# Side-chain swaps in a nanobody against ribosomal protein L22

The target is 50S ribosomal protein L22 from a Candidatus Aenigmatarchaeota archaeon.

Target sequence: MKTAIAKVTNAAISLKTSRLLLKEIKGKKVGSAKKLLEGMISKKRDIDGQYHTKTTKEILDIVKSAEANAKNKTMNVDRLFIRNARADKAEKRMLAKSRTPHRGRIGKSASIEIVVEER

Starting nanobody, numbered sequentially along the chain: EVQLVESGGGLVQAGGSLGLSCSASGLTDSIDSMGWYRQAPGKQREFVARIYERGLTHYADTVKGRFTISRDNAKNTVYLQMNSLKPEDTAVYYCSSIDTDNEEYWGQGTLVTVSS

Predicted complex (target, then binder):
Amino acid sequence: MKTAIAKVTNAAISLKTSRLLLKEIKGKKVGSAKKLLEGMISKKRDIDGQYHTKTTKEILDIVKSAEANAKNKTMNVDRLFIRNARADKAEKRMLAKSRTPHRGRIGKSASIEIVVEER
Amino acid sequence: EVQLVESGGGLVQAGGSLGLSCSASGLTDSIDSMGWYRQAPGKQREFVARIYERGLTHYADTVKGRFTISRDNAKNTVYLQMNSLKPEDTAVYYCSSIDTDNEEYWGQGTLVTVSS
């Protein structure tokens, strides 16, 4: 069974939100997963406060990257499914070598891996 | 053929609690998400909360921490638990579902009145 992978390390996004979004799309057809994520982004005006557009957009971009990698391997993109989707804790980076009052914050990041397969 | 039926509306004192439910019937096995919107008199309909198939939830800032959306997959039913109610929460509450083809379905609404 043919597969393709897209991986992003140390993305500046929420691990908790990433895992929830990946859970929603795992096992779906790639086209359906893209529609779901795009729908979340386009409904921003209807969803106040808890909407994590940055994380959703990053995951959508990773799905698109996995699809593009599959296309480069001559897979049929209309038959692609998300076989696996995981987020792992990335090493926290200290944001502060700065002397300003806003320095010293630890930037949170996650590493994302999405595996698609032709079925 | 998809029907959404809301229930649980009524009159409640400020600071009180009320639970709403919405049952889907017909061809509901392709529902991506279910949610709640509300419309106060003279205002536009506004988003309240949404829950996706596998448990992802979104809330409007005005209800976060006070309202909880949940879903019973076996009954094709979505619930909205409303706590610490305020007069500003007075509205007709509408249930919504979105299927896998992005078709949106609406219930007829249930009135919630919060008195001071």

All structures and binding effects described here are predicted by computer, and none has been measured.

## Trial 1

The starting nanobody is the first template, the design to beat. Its Asp32 in CDR1 forms a salt bridge with target Lys28, and the backbone of its Gly55 in CDR2 hydrogen-bonds to target Glu24. How does it bind with arginine in place of Asp32 and leucine in place of Gly55?

Result: It is predicted to bind far more weakly, and no reliable complex emerges. Arginine may repel Lys28, or leucine may strain the loop.

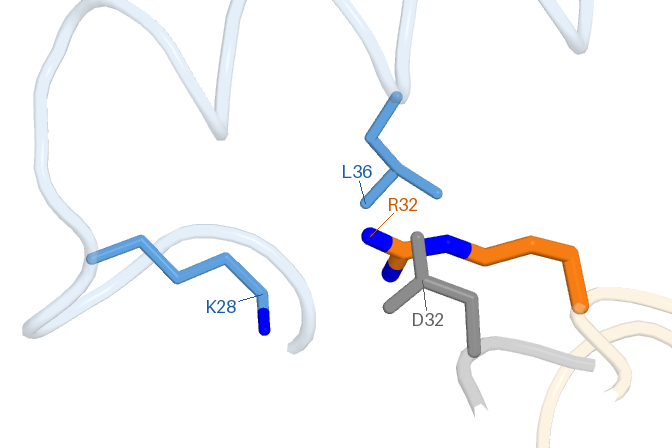
Arginine in place of Asp32 near target Lys28 and Leu36, with the old side chain gray, the new one orange and target residues blue. Each close-up shows one of several predicted models, with close polar atoms joined by dashes; the text goes by what most predictions agree on, which may be fewer bonds.

## Trial 2

Binder Tyr52 rests against target Glu24, Leu36 and Met40, while binder Tyr59 only grazes target Asp48 and Gln50. Do glutamate in place of Tyr52 and arginine in place of Tyr59 strengthen binding?

Result: No, predicted binding gets much weaker. The binder cannot be placed with confidence. A plausible cause is the negative charge brought beside Glu24 and two hydrophobic residues, though the arginine may contribute.

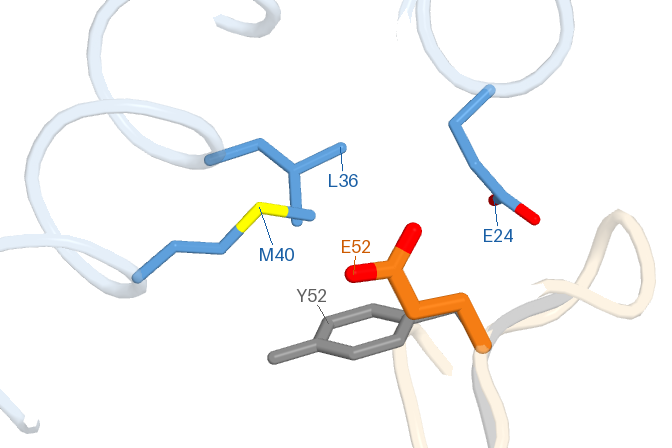
Glutamate in place of Tyr52, overlaid on the template's pose, with target Glu24, Leu36 and Met40.

## Trial 3

Binder His58 lies against target Ile47 and Tyr51, and binder Tyr52 covers target Glu24, Leu36 and Met40. Were the binder to carry phenylalanine in place of Tyr52 and threonine in place of His58, how would it fare?

Result: It is expected to fare far worse than the template. With no dependable pose, the cause is uncertain: the lost hydroxyl may matter, or threonine may be too small to replace a ring.

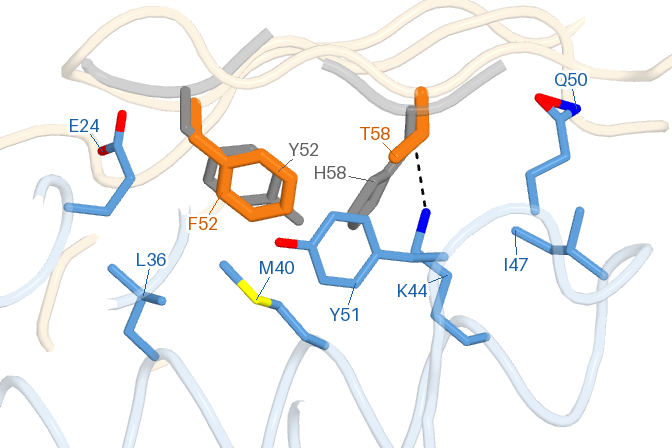
Phenylalanine in place of Tyr52 and threonine in place of His58, with target Glu24, Leu36, Met40, Ile47 and Tyr51.

## Trial 4

Binder Arg54 leans on target Lys23 and Glu24, hydrogen-bonds to the backbones of Lys23 and Lys26, and bonds to Glu24 through its own backbone. Binder Asp32 pairs with target Lys28. Do tyrosine in place of Asp32 and leucine in place of Arg54 bring about stronger binding?

Result: No, modelled binding weakens sharply, leaving no trustworthy pose. Tyrosine cannot keep the salt bridge and leucine's side chain cannot hydrogen-bond, so either could be responsible.

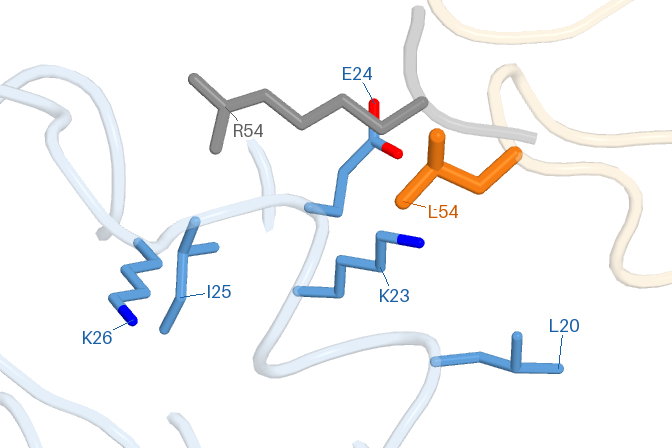
Leucine in place of Arg54, with target Leu20, Lys23, Glu24, Ile25 and Lys26.

## Trial 5

Binder Asn102, in CDR3, has no consistent contact with the target. How does tryptophan in place of Asn102 alter the interaction?

Result: It leaves predicted binding about the same, so the swap is not kept. The tryptophan touches target Lys35 and Gly39 and hydrogen-bonds to the Lys35 backbone. The binder also shifts, and its framework Phe47 trades target Ile47 for Gly49. This rearrangement may offset the new contacts.

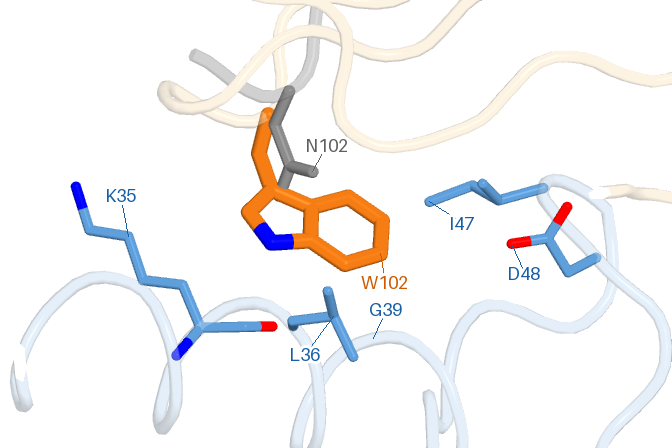
Tryptophan in place of Asn102, with target Lys35, Leu36, Gly39, Ile47 and Asp48.

## Trial 6

Binder Glu53, in CDR2, forms a salt bridge with target Lys28. How does a variant with leucine in place of Glu53 compare with the template?

Result: It is predicted to bind much as the template does, and the template stays. The bridge goes, Leu53 bonds through its backbone to target Glu24, and binder Arg54 no longer sits near the like charge of Lys28. Losing an attraction and a repulsion together may roughly balance out.

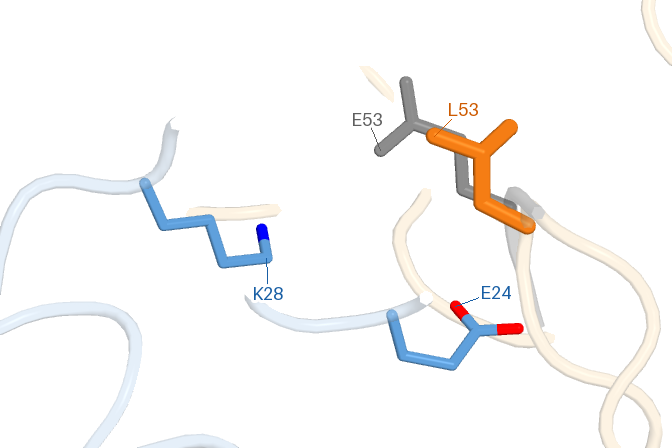
Leucine in place of Glu53, with target Glu24 and Lys28.

## Trial 7

Binder Tyr52 contacts target Glu24, Leu36 and Met40, and its neighbour Glu53 pairs with target Lys28. Do valine in place of Tyr52 and arginine in place of Glu53 strengthen binding?

Result: No, computed binding falls steeply, and no convincing arrangement is found. Since leucine is tolerated at 53, the missing salt bridge is an unlikely explanation by itself. Valine may be too short to fill the ring's space, or arginine may repel Lys28.

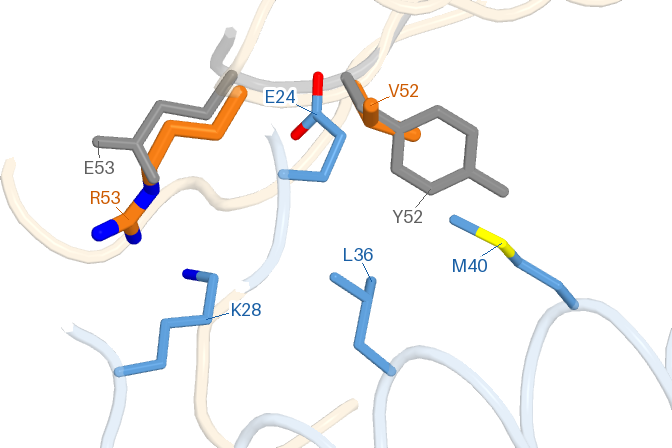
Valine in place of Tyr52 and arginine in place of Glu53, overlaid on the template's pose, with target Glu24, Lys28, Leu36 and Met40.

## Trial 8

Binder Arg54 bonds to the target backbone at Lys23 and Lys26, and binder His58 meets target Ile47 and Tyr51. How would the binder fare with glycine in place of Arg54 and phenylalanine in place of His58?

Result: It is expected to fare worse than the template, and its placement is uncertain. Glycine has no side chain to reach the target backbone, which probably costs binding. The effect of phenylalanine cannot be separated out.

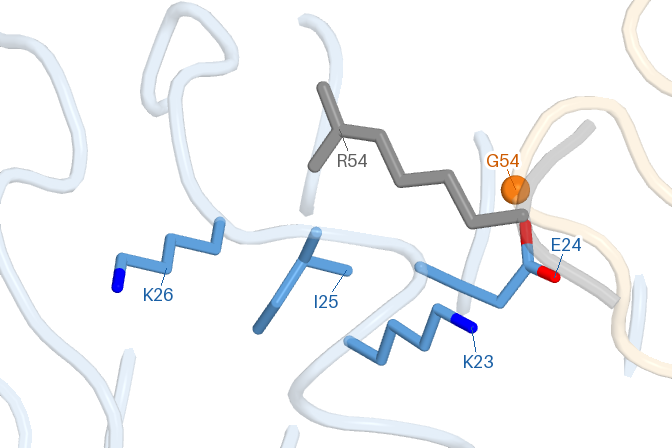
Glycine in place of Arg54, with target Lys23, Glu24, Ile25 and Lys26.

## Trial 9

Binder Arg54 bonds to target Lys23 and Lys26 but also lies near the positive charge of target Lys28. Does leucine in place of Arg54, alone, bring about stronger binding?

Result: No, predicted binding weakens greatly, with no reliable pose. This swap is therefore enough to cause a loss like that in trial 4. The target backbone at this helix end seems to need a hydrogen-bond donor, even at the price of a nearby like charge.

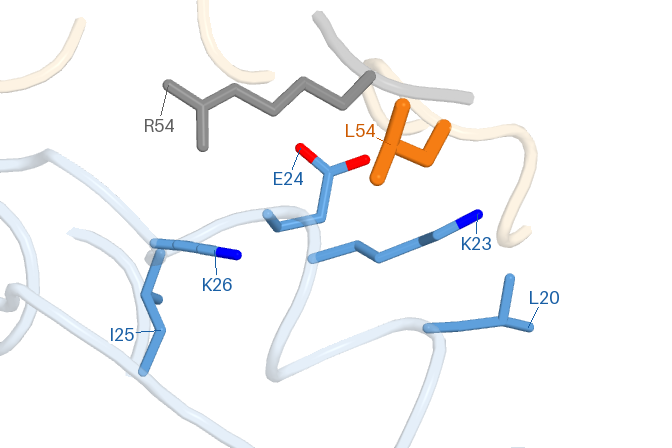
Leucine in place of Arg54, with target Leu20, Lys23, Glu24, Ile25 and Lys26.

## Trial 10

Binder Arg54 engages target Lys23, Glu24 and Lys26, while binder His58 touches target Ile47 and Tyr51. How do lysine in place of Arg54 and phenylalanine in place of His58 alter the interaction?

Result: The predicted interaction is enhanced, and this variant becomes the template. Lys54 still lies against Lys23 and Glu24 and bonds to the Lys26 backbone, without approaching target Lys28. Phe58 meets target Ile47 and His52, and binder Asp61 is no longer near the like charge of target Asp48. Less repulsion, a more hydrophobic ring, or both may explain the gain.

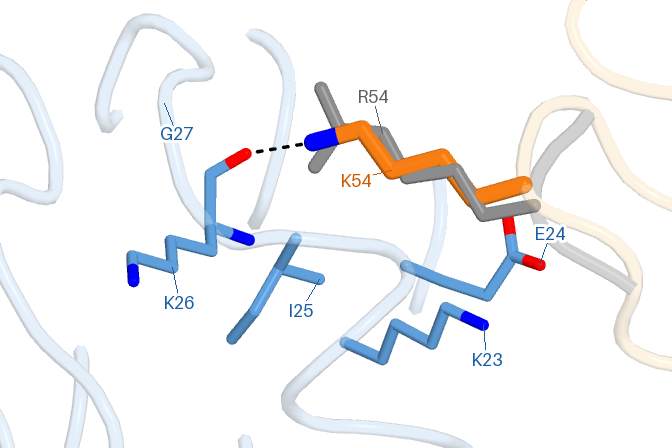
Lysine in place of Arg54, with target Lys23, Glu24, Ile25, Lys26 and Gly27.

## Trial 11

In the new template, Asp32 pairs with target Lys28 and touches target Leu36. Does glutamine in place of Asp32 strengthen binding?

Result: Yes, it strengthens predicted binding and joins the template. Gln32 keeps the Leu36 contact but gives up the salt bridge, and binder Glu104 loses its bridge to target Lys43. Binder Phe58 and Ile98 gain contacts with target Gln50 and Arg45, respectively. A neutral amide may sit more comfortably than a charge beside hydrophobic Leu36.

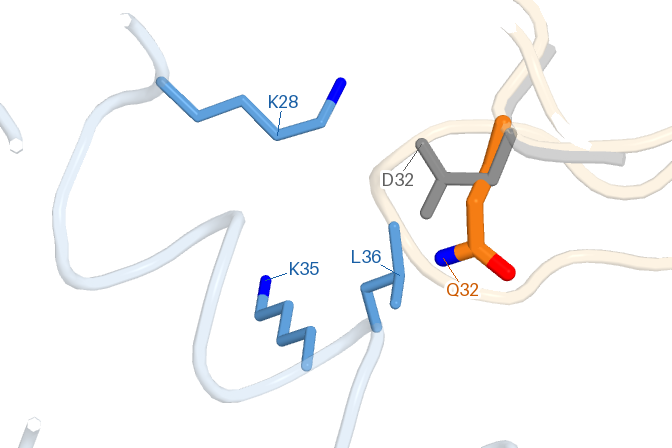
Glutamine in place of Asp32, with target Lys28, Lys35 and Leu36.

## Trial 12

Binder Gln32 touches target Leu36, and binder Lys54 now bonds to the backbones of both target Lys23 and Lys26. How does a variant bind with aspartate in place of Gln32 and arginine in place of Lys54?

Result: It is predicted to bind more weakly than the template. Arg54 keeps those bonds but again approaches target Lys28, while Asp32 touches Leu36 without regaining its salt bridge. Repulsion is a plausible cause, though either reversal could contribute.

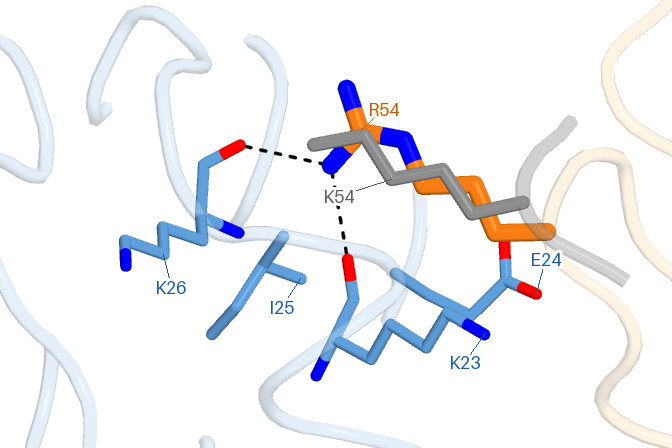
Arginine in place of Lys54, with target Lys23, Glu24, Ile25 and Lys26.

## Trial 13

Binder Leu56 nestles against target Leu20 and Glu24, and the backbone of binder Tyr59 hydrogen-bonds to target Gln50. How would the binder fare with isoleucine in place of Leu56 and glutamine in place of Tyr59?

Result: It is expected to fare worse than the template. Ile56 adds target Leu21, but Gln59 makes no lasting contact and the pose moves. Binder Tyr52 loses target Glu24, binder Phe58 loses target Ile47 and Gln50, and binder Arg50 nears positively charged target Lys43. These changes probably outweigh the added packing.

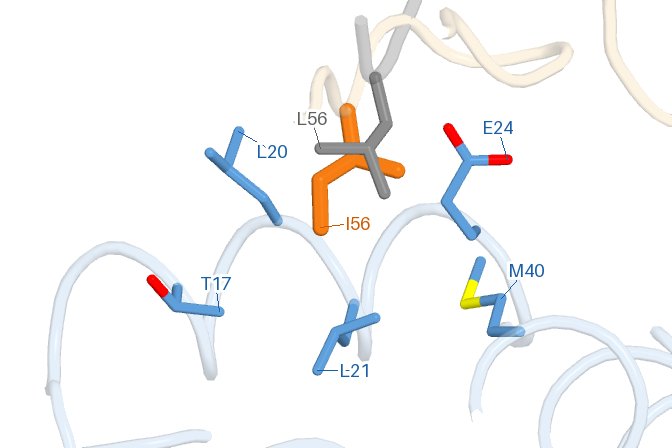
Isoleucine in place of Leu56, with target Thr17, Leu20, Leu21, Glu24 and Met40.

## Trial 14

Binder Tyr52 covers target Glu24, Leu36 and Met40, and the backbone of binder Gly55 bonds to Glu24. Do phenylalanine in place of Tyr52 and lysine in place of Gly55 bring about stronger binding?

Result: No, modelled binding weakens. Both new residues keep the old contacts, so the contacts do not explain the loss.

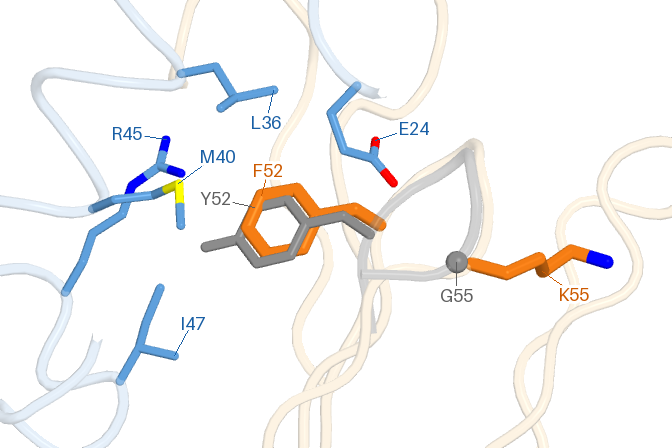
Phenylalanine in place of Tyr52 and lysine in place of Gly55, with target Glu24, Leu36, Met40, Arg45 and Ile47.

## Trial 15

Binder Gly55 and Leu56 both bond through their backbones to target Glu24, and Leu56 also rests on target Leu20. How do alanine in place of Gly55 and glutamate in place of Leu56 alter the interaction?

Result: The predicted interaction is greatly diminished, and no credible pose remains. Glutamate probably suits neither hydrophobic Leu20 nor acidic Glu24, and alanine may restrict the loop.

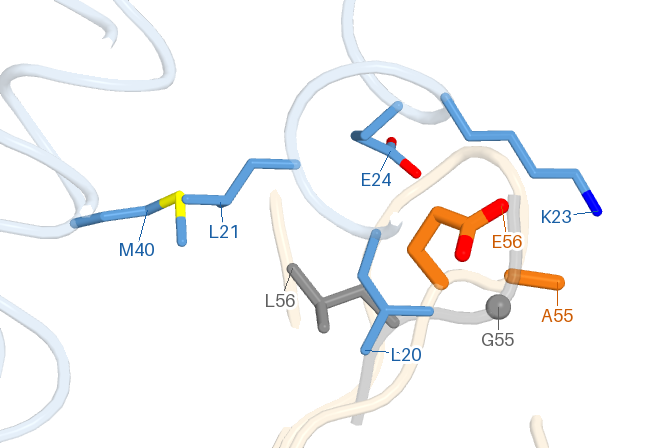
Alanine in place of Gly55 and glutamate in place of Leu56, with target Leu20, Leu21, Lys23, Glu24 and Met40.

## Trial 16

In CDR3, binder Thr100 just brushes target Lys35, while binder Asn102 now lies against that lysine and bonds to its backbone. How does a variant bind with valine in place of Thr100 and tryptophan in place of Asn102?

Result: It is predicted to bind more tightly than the template, and both swaps are kept. Val100 remains peripheral. Trp102 retains the hydrogen bond and spreads over target Leu36, Gly39, Met40 and Lys43. Binder Leu56 gains target Leu21, though some contacts elsewhere are lost. Covering the helix face plausibly helps, but tryptophan alone brings no gain in trial 5, so the benefit may depend on valine or the earlier swaps.

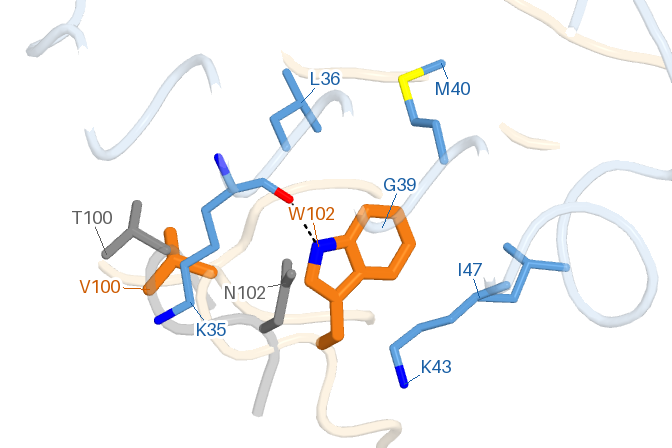
Valine in place of Thr100 and tryptophan in place of Asn102, with target Lys35, Leu36, Gly39, Met40 and Lys43.

## What the predictions favor

The best design overall: EVQLVESGGGLVQAGGSLGLSCSASGLTDSIQSMGWYRQAPGKQREFVARIYEKGLTFYADTVKGRFTISRDNAKNTVYLQMNSLKPEDTAVYYCSSIDVDWEEYWGQGTLVTVSS

It carries Gln32, Lys54, Phe58, Val100 and Trp102. It is predicted to bind far better than the starting nanobody, with moderate confidence in the modelled interface.

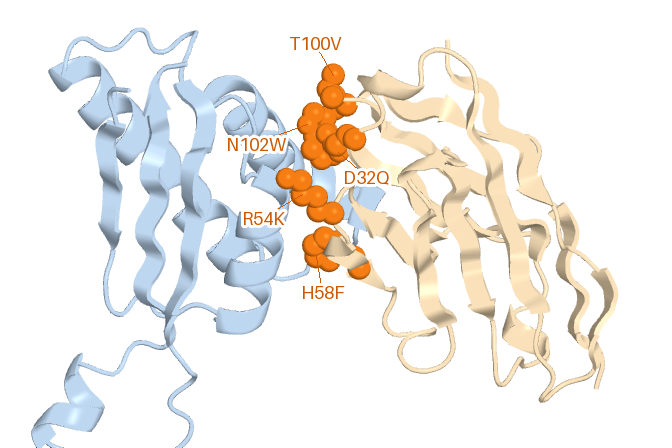
The whole final complex, with the target pale blue, the binder pale orange and side chains that differ from the start as orange spheres.

CDR2 carries much of the modelled interface, with the backbone of binder residues 53 to 56 bonding to target Glu24. At binder position 54, the predictions favor a long hydrogen-bond donor, such as lysine, that reaches the target backbone while staying clear of target Lys28. At 32, they favor neutral glutamine over aspartate beside target Leu36.

Less certainly, since the evidence comes from paired swaps, they favor keeping binder Tyr52, Gly55 and Leu56. They also favor phenylalanine at 58, against target Met40 and Tyr51, and tryptophan at 102, accompanied by Val100, over the helix face around target Leu36 and Met40.

The predictions argue most directly against leucine at 54, and more tentatively against acidic residues at 52 or 56, small side chains at 52, 54 or 58, and arginine near target Lys28.